# Interface chemistry of a nanobody designed against a beta-hydroxyacyl-ACP dehydratase

Target, beta-hydroxyacyl-ACP dehydratase from unclassified Candidatus Omnitrophota: MCQKITWQNEDDFLKVFRFVDRIDGLIKGESLTAYYTLTGKEEFLKDHFENFPVMPGVLLLEMVRQAASTLLMLSNGSDKTRYRLADAEEVKFGQFVKPGSKLKVSVHLIKHENSKDLFDGRIDLVNAPFGKALSATLALVPIYQTS

Starting nanobody: QVQLVESGGGSVQAGGSLRLSCAASGNISYALTYGWFRQAPGKEREGVAALNDGSGLAYYADSVKGRFTVSLDNAKNTVYLQMNSLKPEDTALYYCAAKVLELSGSGPSAPLKAYWGQGTQVTVSA

Folding the sequences together gives this model.
């Protein structure tokens, strides 16, 4: 059964598929760690797997893309270039990510070549049951705003 | 520090249009999401529209879908709310909000902080 979305607090309304709650360990041009807690109140869980809510694998990959894009954004100063996922390789899924899971997203910039930025990315659960949720190699390309 | 300043409010007859602006200044390069909220007299503040800067995805409250559009001009660091087909029930004080990664000094960490504007009044007469 599809339910109408009602935002009960202002932070939930401002999520809008934002999978970055904070970052740590920034080394500009090299790497960072991002964190996200799956609370169970996310819009995408309400219509999907009512009896077994888990974070969809495609959104885990998007989480890595957002962390990688954040690394570029923080490394390039005030440039607000947005990036899209051009390619994902060696995508390996692991532990299910259920409500209450606290996620650590690690991204490392491998190289910049032909307007692409290539990253190694990994998601780990940092609370029980622990373990890897995803690893992948991502290529990001810039999106230029057309207004 | 980040500042958000709303403008473009005013009075309009039902069926009319207004465009609200939210000028963002300060260390806003790391803003991840923006939103518009509104508060009518005697009511709780409610979300109207939200935008994920990185993905471009937008959400709208059901009461405004098809009438309101949120957008961002990165060159001007300004978020817009285009409000069409306005109704008396749209009368409210409208606030801009942003969630911003705040890189502290030379440190390697950035928490996500919320910032709010002071609001701009929209009045829609029958």
């Amino acid at each position: 059964m599809c339910q109408k979305i009602t935002w009960q607090n202002e932070d939930d309304f401002l999520k809008v598929f934002r999978f970055v709650d904070r970052i740590d360990g920034l080394i500009k041009g090299e790497s960072l760690t991002a964190y996200y807690t799956l609370t169970g109140k996310e819009e995408f869980l309400k219509d999907h797997f009512e009896n077994f809510p888990v974070m969809p694998g495609v959104l885990l990959l998007e989480m890595v893309r957002q962390a990688a894009s954040t690394l570029l954004m923080l490394s390039n100063g005030s440039d607000k270039t947005r990036y899209r996922l051009a390619d994902a390789e060696e995508v390996k899924f692991g532990q299910f990510v259920k409500p209450g899971s606290k996620l650590k997203v690690s991204v490392h910039l491998i190289k910049h070549e032909n307007s692409k930025d290539l990253f190694d990315g990994r998601i780990d659960l940092v609370n029980a049951p622990f373990g890897k949720a995803l690893s992948a190699t991502l290529a990001l390309v810039p999106i230029y705003q057309t207004s | 520090q980040v500042q958000l300043v709303e403008s473009g409010g005013g009075s309009v007859q039902a069926g009319g249009s207004l465009r609200l602006s939210c000028a963002a200044s300060g260390n806003i390069s790391y803003a991840l999401t923006y939103g518009w909220f509104r508060q009518a007299p005697g009511k709780e503040r409610e979300g109207v529209a939200a935008l994920n800067d990185g993905s471009g995805l937008a959400y709208y409250a059901d009461s405004v879908k098809g009438r309101f559009t949120v957008s961002l001009d990165n060159a001007k660091n300004t978020v817009y709310l285009q409000m069409n087909s306005l109704k008396p029930e749209d009368t409210a004080l409208y606030y801009c909000a942003a969630k911003v990664l705040e890189l502290s000094g030379s440190g390697p960490s950035a928490p996500l902080k919320a910032y709010w504007g002071q609001g701009t009044q929209v009045t829609v007469s029958a």

The site includes a helix and loop spanning target Glu10 to Val20, a strand and turn from Asp21 to Leu26, a patch around Glu43, and a helix and loop from Glu62 to Arg82. The nanobody covers it with all three binding loops (CDR1 to CDR3) and part of its framework. Numbering is sequential along each chain and follows no antibody scheme.

All structures and binding effects are computed rather than measured. Each variant derives from the parent sequence, the best design up to that point.

## The surface around target Leu14 and Arg18

Binder Leu32 to Gln replaces a CDR1 residue lying against target Arg18 and Val20, while Pro111 to Ile changes a CDR3 residue that grazes target Arg22. Predicted affinity stays about level, and the parent sequence is retained. Gln32 keeps the Arg18 contact but loses Val20, and Ile111 remains peripheral, suggesting that the Val20 contact is dispensable.

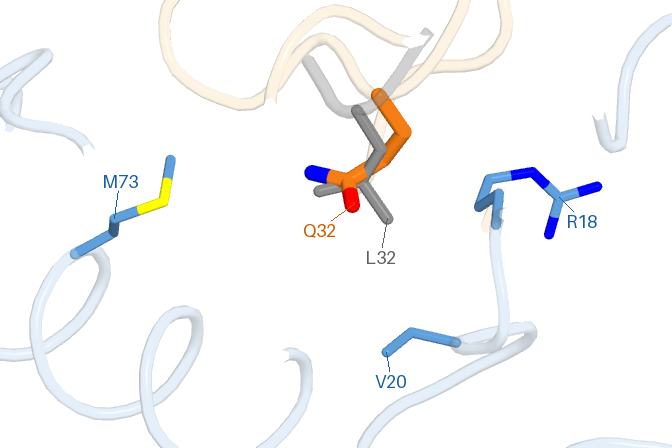
Binder Leu32 to Gln beside target Arg18, Val20 and Met73, with the old side chain gray, the new one orange and target residues blue. Dashes in these pictures mark polar contacts in a single prediction; the description keeps to bonds found in a majority of the models.

Binder Lys99 to Arg alters a CDR3 residue that pairs with target Asp11, touches Leu14 and lies near the like-charged Arg18. The variant is predicted to bind less tightly and is dropped. Arg99 preserves both favorable contacts, while binder Ser29 loses target Ser78. The local contacts do not explain the decline.

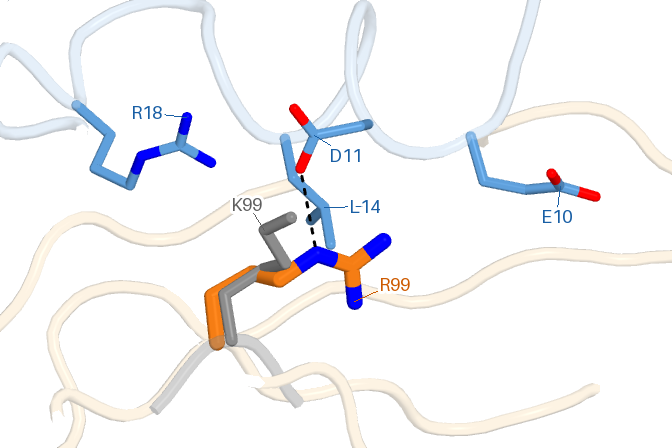
Binder Lys99 to Arg with target Glu10, Asp11, Leu14 and Arg18.

The same Lys99 to Arg swap next accompanies binder Asn52 to Ser in CDR2, where the asparagine hydrogen-bonds to the backbone of target Val16 and Phe17. The computed consequence is a large loss, and no reliable complex emerges. Since Arg99 alone costs less, Ser52 probably adds to the damage, perhaps being too short to make both bonds.

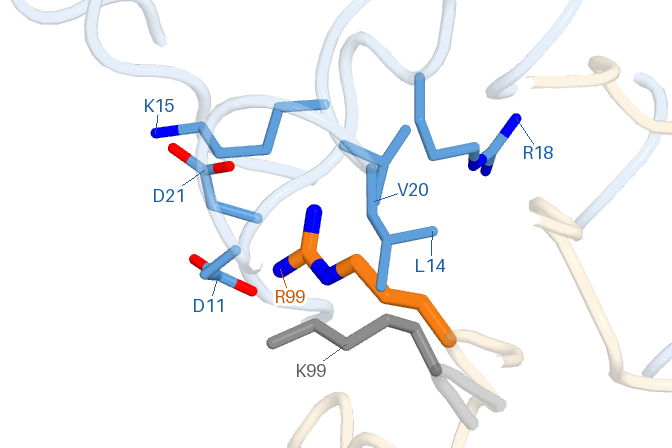
Binder Lys99 to Arg among target Asp11, Leu14, Lys15 and Arg18.

Binder Asn52 to Asp changes that backbone-binding residue again, alongside Gly35 to Met, at a position just within reach of target Leu14. Predicted affinity falls sharply, and the nanobody's placement is uncertain. Aspartate lacks the amide's hydrogen-bond donor and methionine may crowd the interface, but their effects cannot be separated.

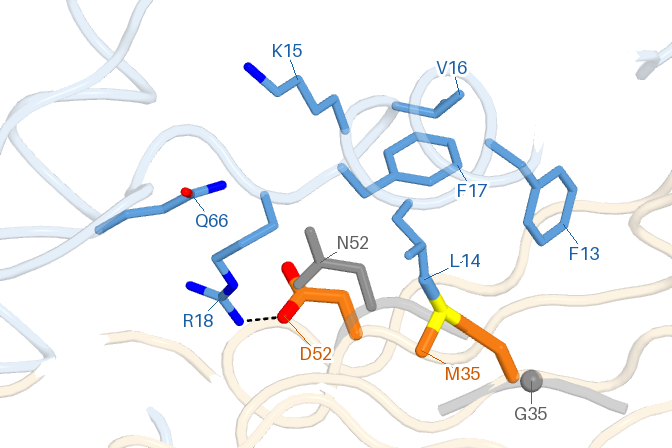
Binder Asn52 to Asp and Gly35 to Met near target Phe13, Leu14, Val16 and Phe17.

Binder Leu32 to Glu puts a charge where leucine meets target Arg18 and Val20. The modelled complex is far weaker than that of the parent sequence. Glu32 forms a salt bridge with Arg18, but the nanobody shifts, separating binder Ser29 from target Ser78 and binder Tyr30 from target Leu74. Glutamine is tolerated here, so the charge probably matters more than the missing leucine.

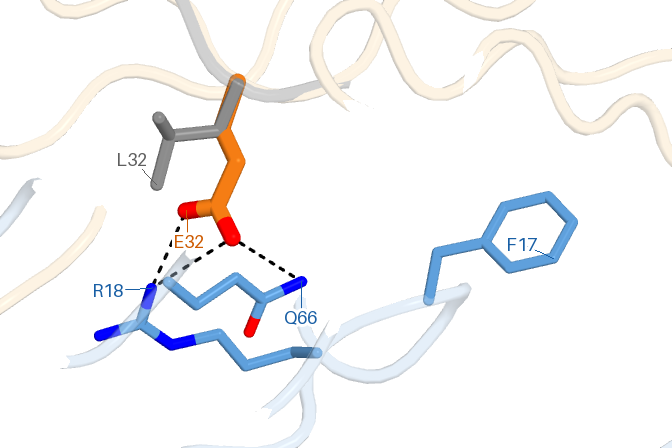
Binder Leu32 to Glu near target Phe17, Arg18 and Gln66, with the old binder laid onto the new pose.

## The target strand and the CDR2 contacts

Binder Ser109 to Lys replaces a CDR3 residue hydrogen-bonded to target Asp24. The swap brings a large predicted loss, with no dependable pose, and the starting design remains the parent sequence. Although lysine complements the aspartate's charge, it may be too long for a place where the neighboring backbones pair closely.

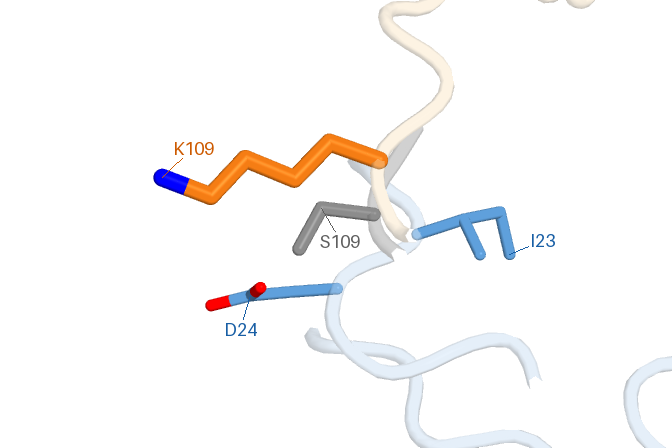
Binder Ser109 to Lys beside target Ile23 and Asp24.

Binder Gly54 to Asp adds a side chain where CDR2 only brushes target Arg65 and Arg82. Predicted affinity rises, and this variant becomes the parent sequence. Asp54 forms a salt bridge with target Arg65 and a hydrogen bond with Ser69, while binder Tyr59 gains contacts with target Glu43, Phe44 and Lys46. These gains apparently outweigh repulsion from nearby target Glu62.

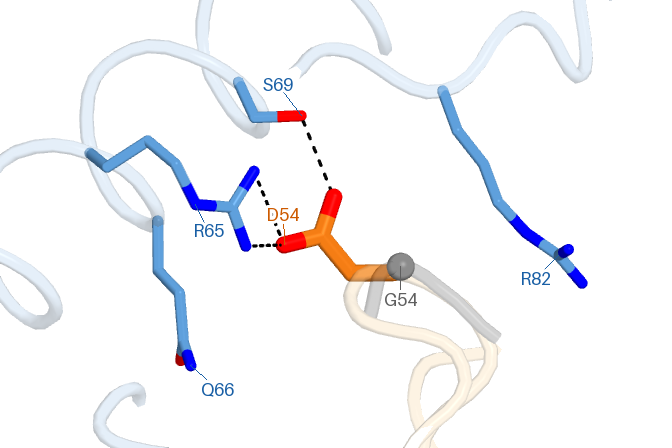
Binder Gly54 to Asp with target Arg65, Gln66, Ser69 and Arg82.

Binder Tyr59 to Leu is paired with Leu101 to His. The tyrosine contacts target Phe13, Glu43, Phe44 and Lys46, whereas Leu101 sits loosely near target Val20 and Ile23. The variant is expected to bind less tightly and is dropped. His101 bonds to the Val20 backbone, but Leu59 loses Phe44 and the hydrogen bonds to Glu43 and Lys46, and binder Ala110 loses its backbone bond to Ile23. Either swap could be responsible.

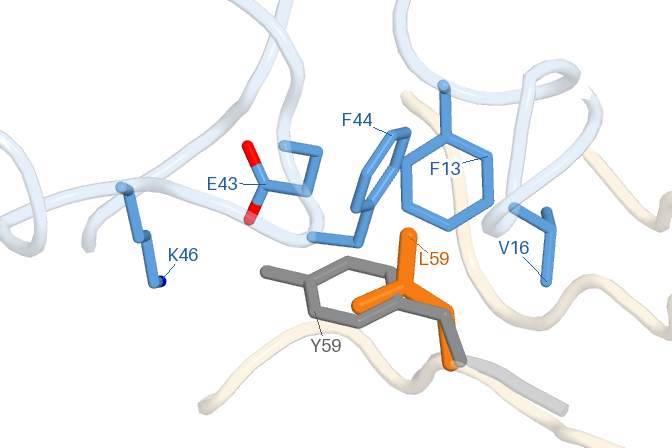
Binder Tyr59 to Leu with target Phe13, Val16, Glu43, Phe44 and Lys46.

Binder Asp53 to Leu replaces a salt-bridge partner of target Lys80 and Arg82, and Pro108 to Thr changes a residue whose backbone pairs with target Gly25 and Leu26. The computed result is a gain, and both swaps join Asp54 in the parent sequence. Thr108 keeps the pairing, and Leu53 scarcely reaches Arg82. Binder Ser55 and Asn77 now hydrogen-bond to Arg82 and Lys80, respectively, which may offset the lost salt bridges. Neither swap can be credited alone.

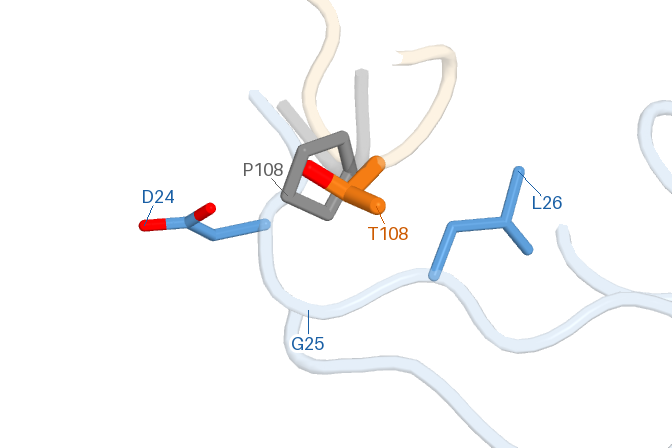
Binder Pro108 to Thr beside target Asp24, Gly25 and Leu26.

## The loops around target Leu74 and neighboring surfaces

Binder Leu51 to Trp enlarges a residue marginally touching target Val16, while Leu103 to Val shortens one resting on target Leu74. Predicted affinity falls. Trp51 stays marginal and Val103 adds target Ile23, but binder Thr108 loses its bond to target Gly25 and binder Leu32 leaves target Val20. Small loop rearrangements may account for the cost.

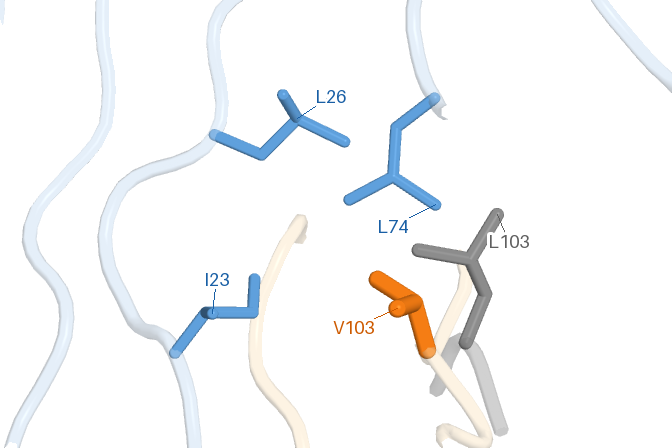
Binder Leu103 to Val with target Ile23, Leu26 and Leu74.

Binder Thr108 to Arg, at the backbone pairing with target Gly25 and Leu26, accompanies Leu112 to Phe, where leucine lies against target Arg18 and Asp21. The variant is predicted to bind far less tightly. Arg108 retains the pairing, whereas Phe112 trades both partners for target Val20. A poorly fitting ring is plausible, although the added charge may also contribute.

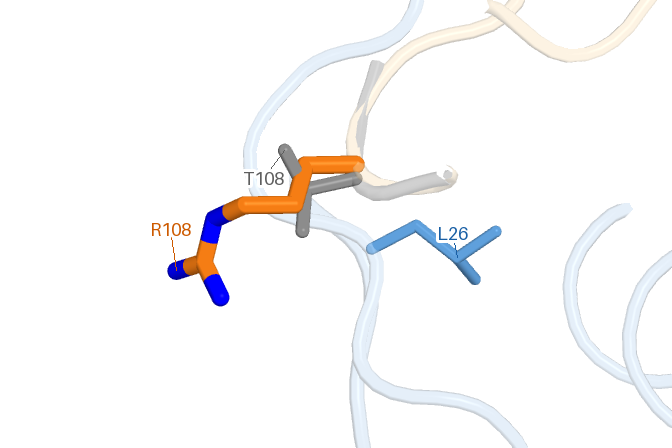
Binder Thr108 to Arg beside target Leu26.

Binder Tyr30 to Asn removes a ring covering target Met73, Leu74 and Gly77, and Leu112 to Arg again changes the partner of target Arg18 and Asp21. The modelled effect is a loss. Asn30 retains only Met73, and Arg112 merely skims target Asp11. Reduced packing at either position could explain this.

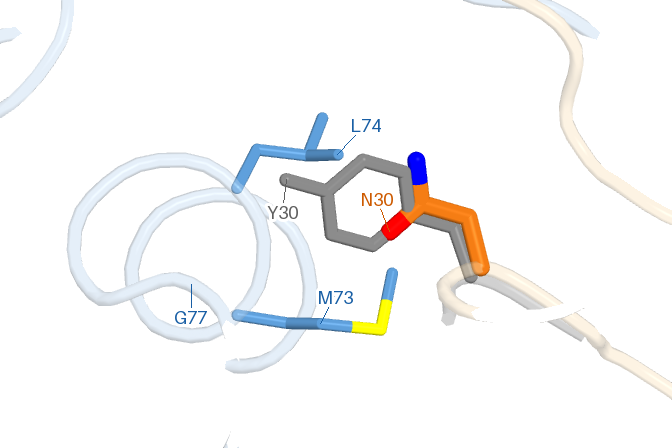
Binder Tyr30 to Asn with target Met73, Leu74 and Gly77.

Binder Leu103 to Glu introduces an acid at the contact with target Leu74. Predicted affinity falls relative to the parent sequence. Glu103 still touches Leu74 and gains a salt bridge with target Lys28, which may not repay the cost of stripping water from a carboxylate beside a hydrophobic surface.

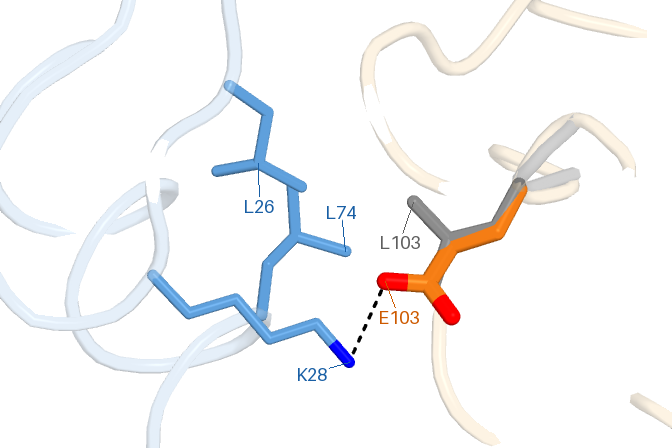
Binder Leu103 to Glu near target Leu26, Lys28 and Leu74.

Binder Asp54 to Gly reverts the residue bonded to target Arg65, Ser69 and Arg82, while Ser109 to Asp changes the neighbor of target Asp24. The computed complex is far weaker. The nanobody shifts, and both positions nearly lose contact. The missing Asp54 salt bridge probably contributes, possibly compounded by repulsion between Asp109 and target Asp24.

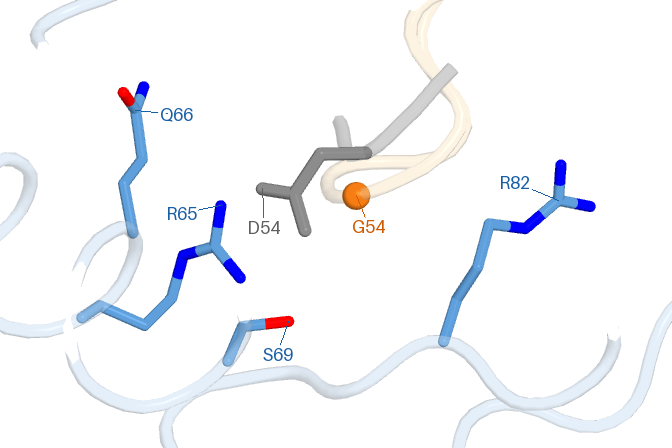
Binder Asp54 to Gly with target Arg65, Gln66, Ser69 and Arg82.

Binder Tyr30 to Phe removes the hydroxyl from the ring over target Met73, Leu74 and Gly77. The swap makes essentially no predicted difference and is not carried forward. Phe30 keeps the same partners, suggesting that the ring matters more than its hydroxyl.

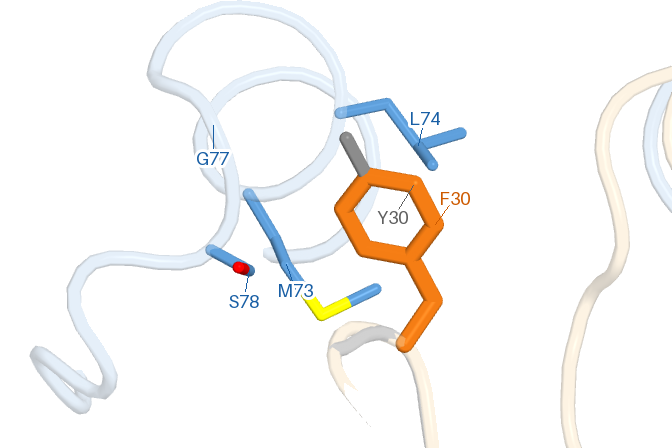
Binder Tyr30 to Phe with target Met73, Leu74, Gly77 and Ser78.

## The interface as a whole

The best design carries Asp53 to Leu, Gly54 to Asp and Pro108 to Thr. Its interface is modelled with confidence, and its predicted binding is far better than that of the starting nanobody.

Final sequence: QVQLVESGGGSVQAGGSLRLSCAASGNISYALTYGWFRQAPGKEREGVAALNLDSGLAYYADSVKGRFTVSLDNAKNTVYLQMNSLKPEDTALYYCAAKVLELSGSGTSAPLKAYWGQGTQVTVSA

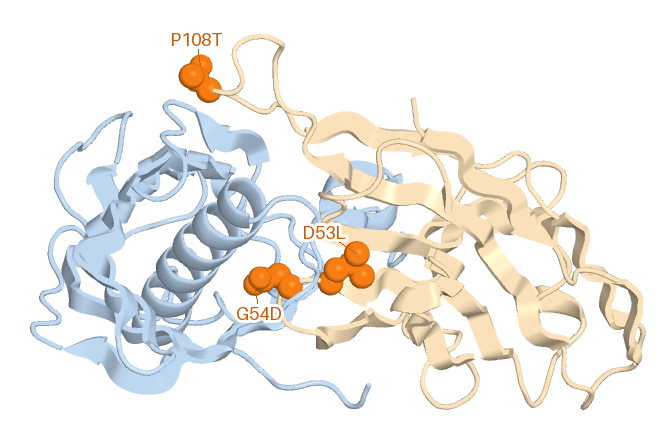
The final complex, with the target pale blue, the binder pale orange and the changed side chains Leu53, Asp54 and Thr108 as orange spheres.

The predictions favor an aspartate at binder position 54, facing target Arg65 and Ser69, the only gain traced to a single swap. They also favor binder Leu53 and Thr108 as a pair, lysine over arginine at 99, and leucine over glutamate at 103. Less directly, combined swaps support an aromatic ring at binder position 30, asparagine at 52, tyrosine at 59 and leucine at 112.

Binder residues 108 and 110 pair with the target backbone, with a small, neutral serine preferred between them. Framework Phe37, Arg45 and Trp116 meet the helix bearing target Glu10, although no variant tests them.

The predictions disfavor glutamate at binder positions 32 and 103 and lysine at 109, despite an opposite charge near each. On this target, added charge appears most useful where it creates contacts without displacing existing packing or hydrogen bonds.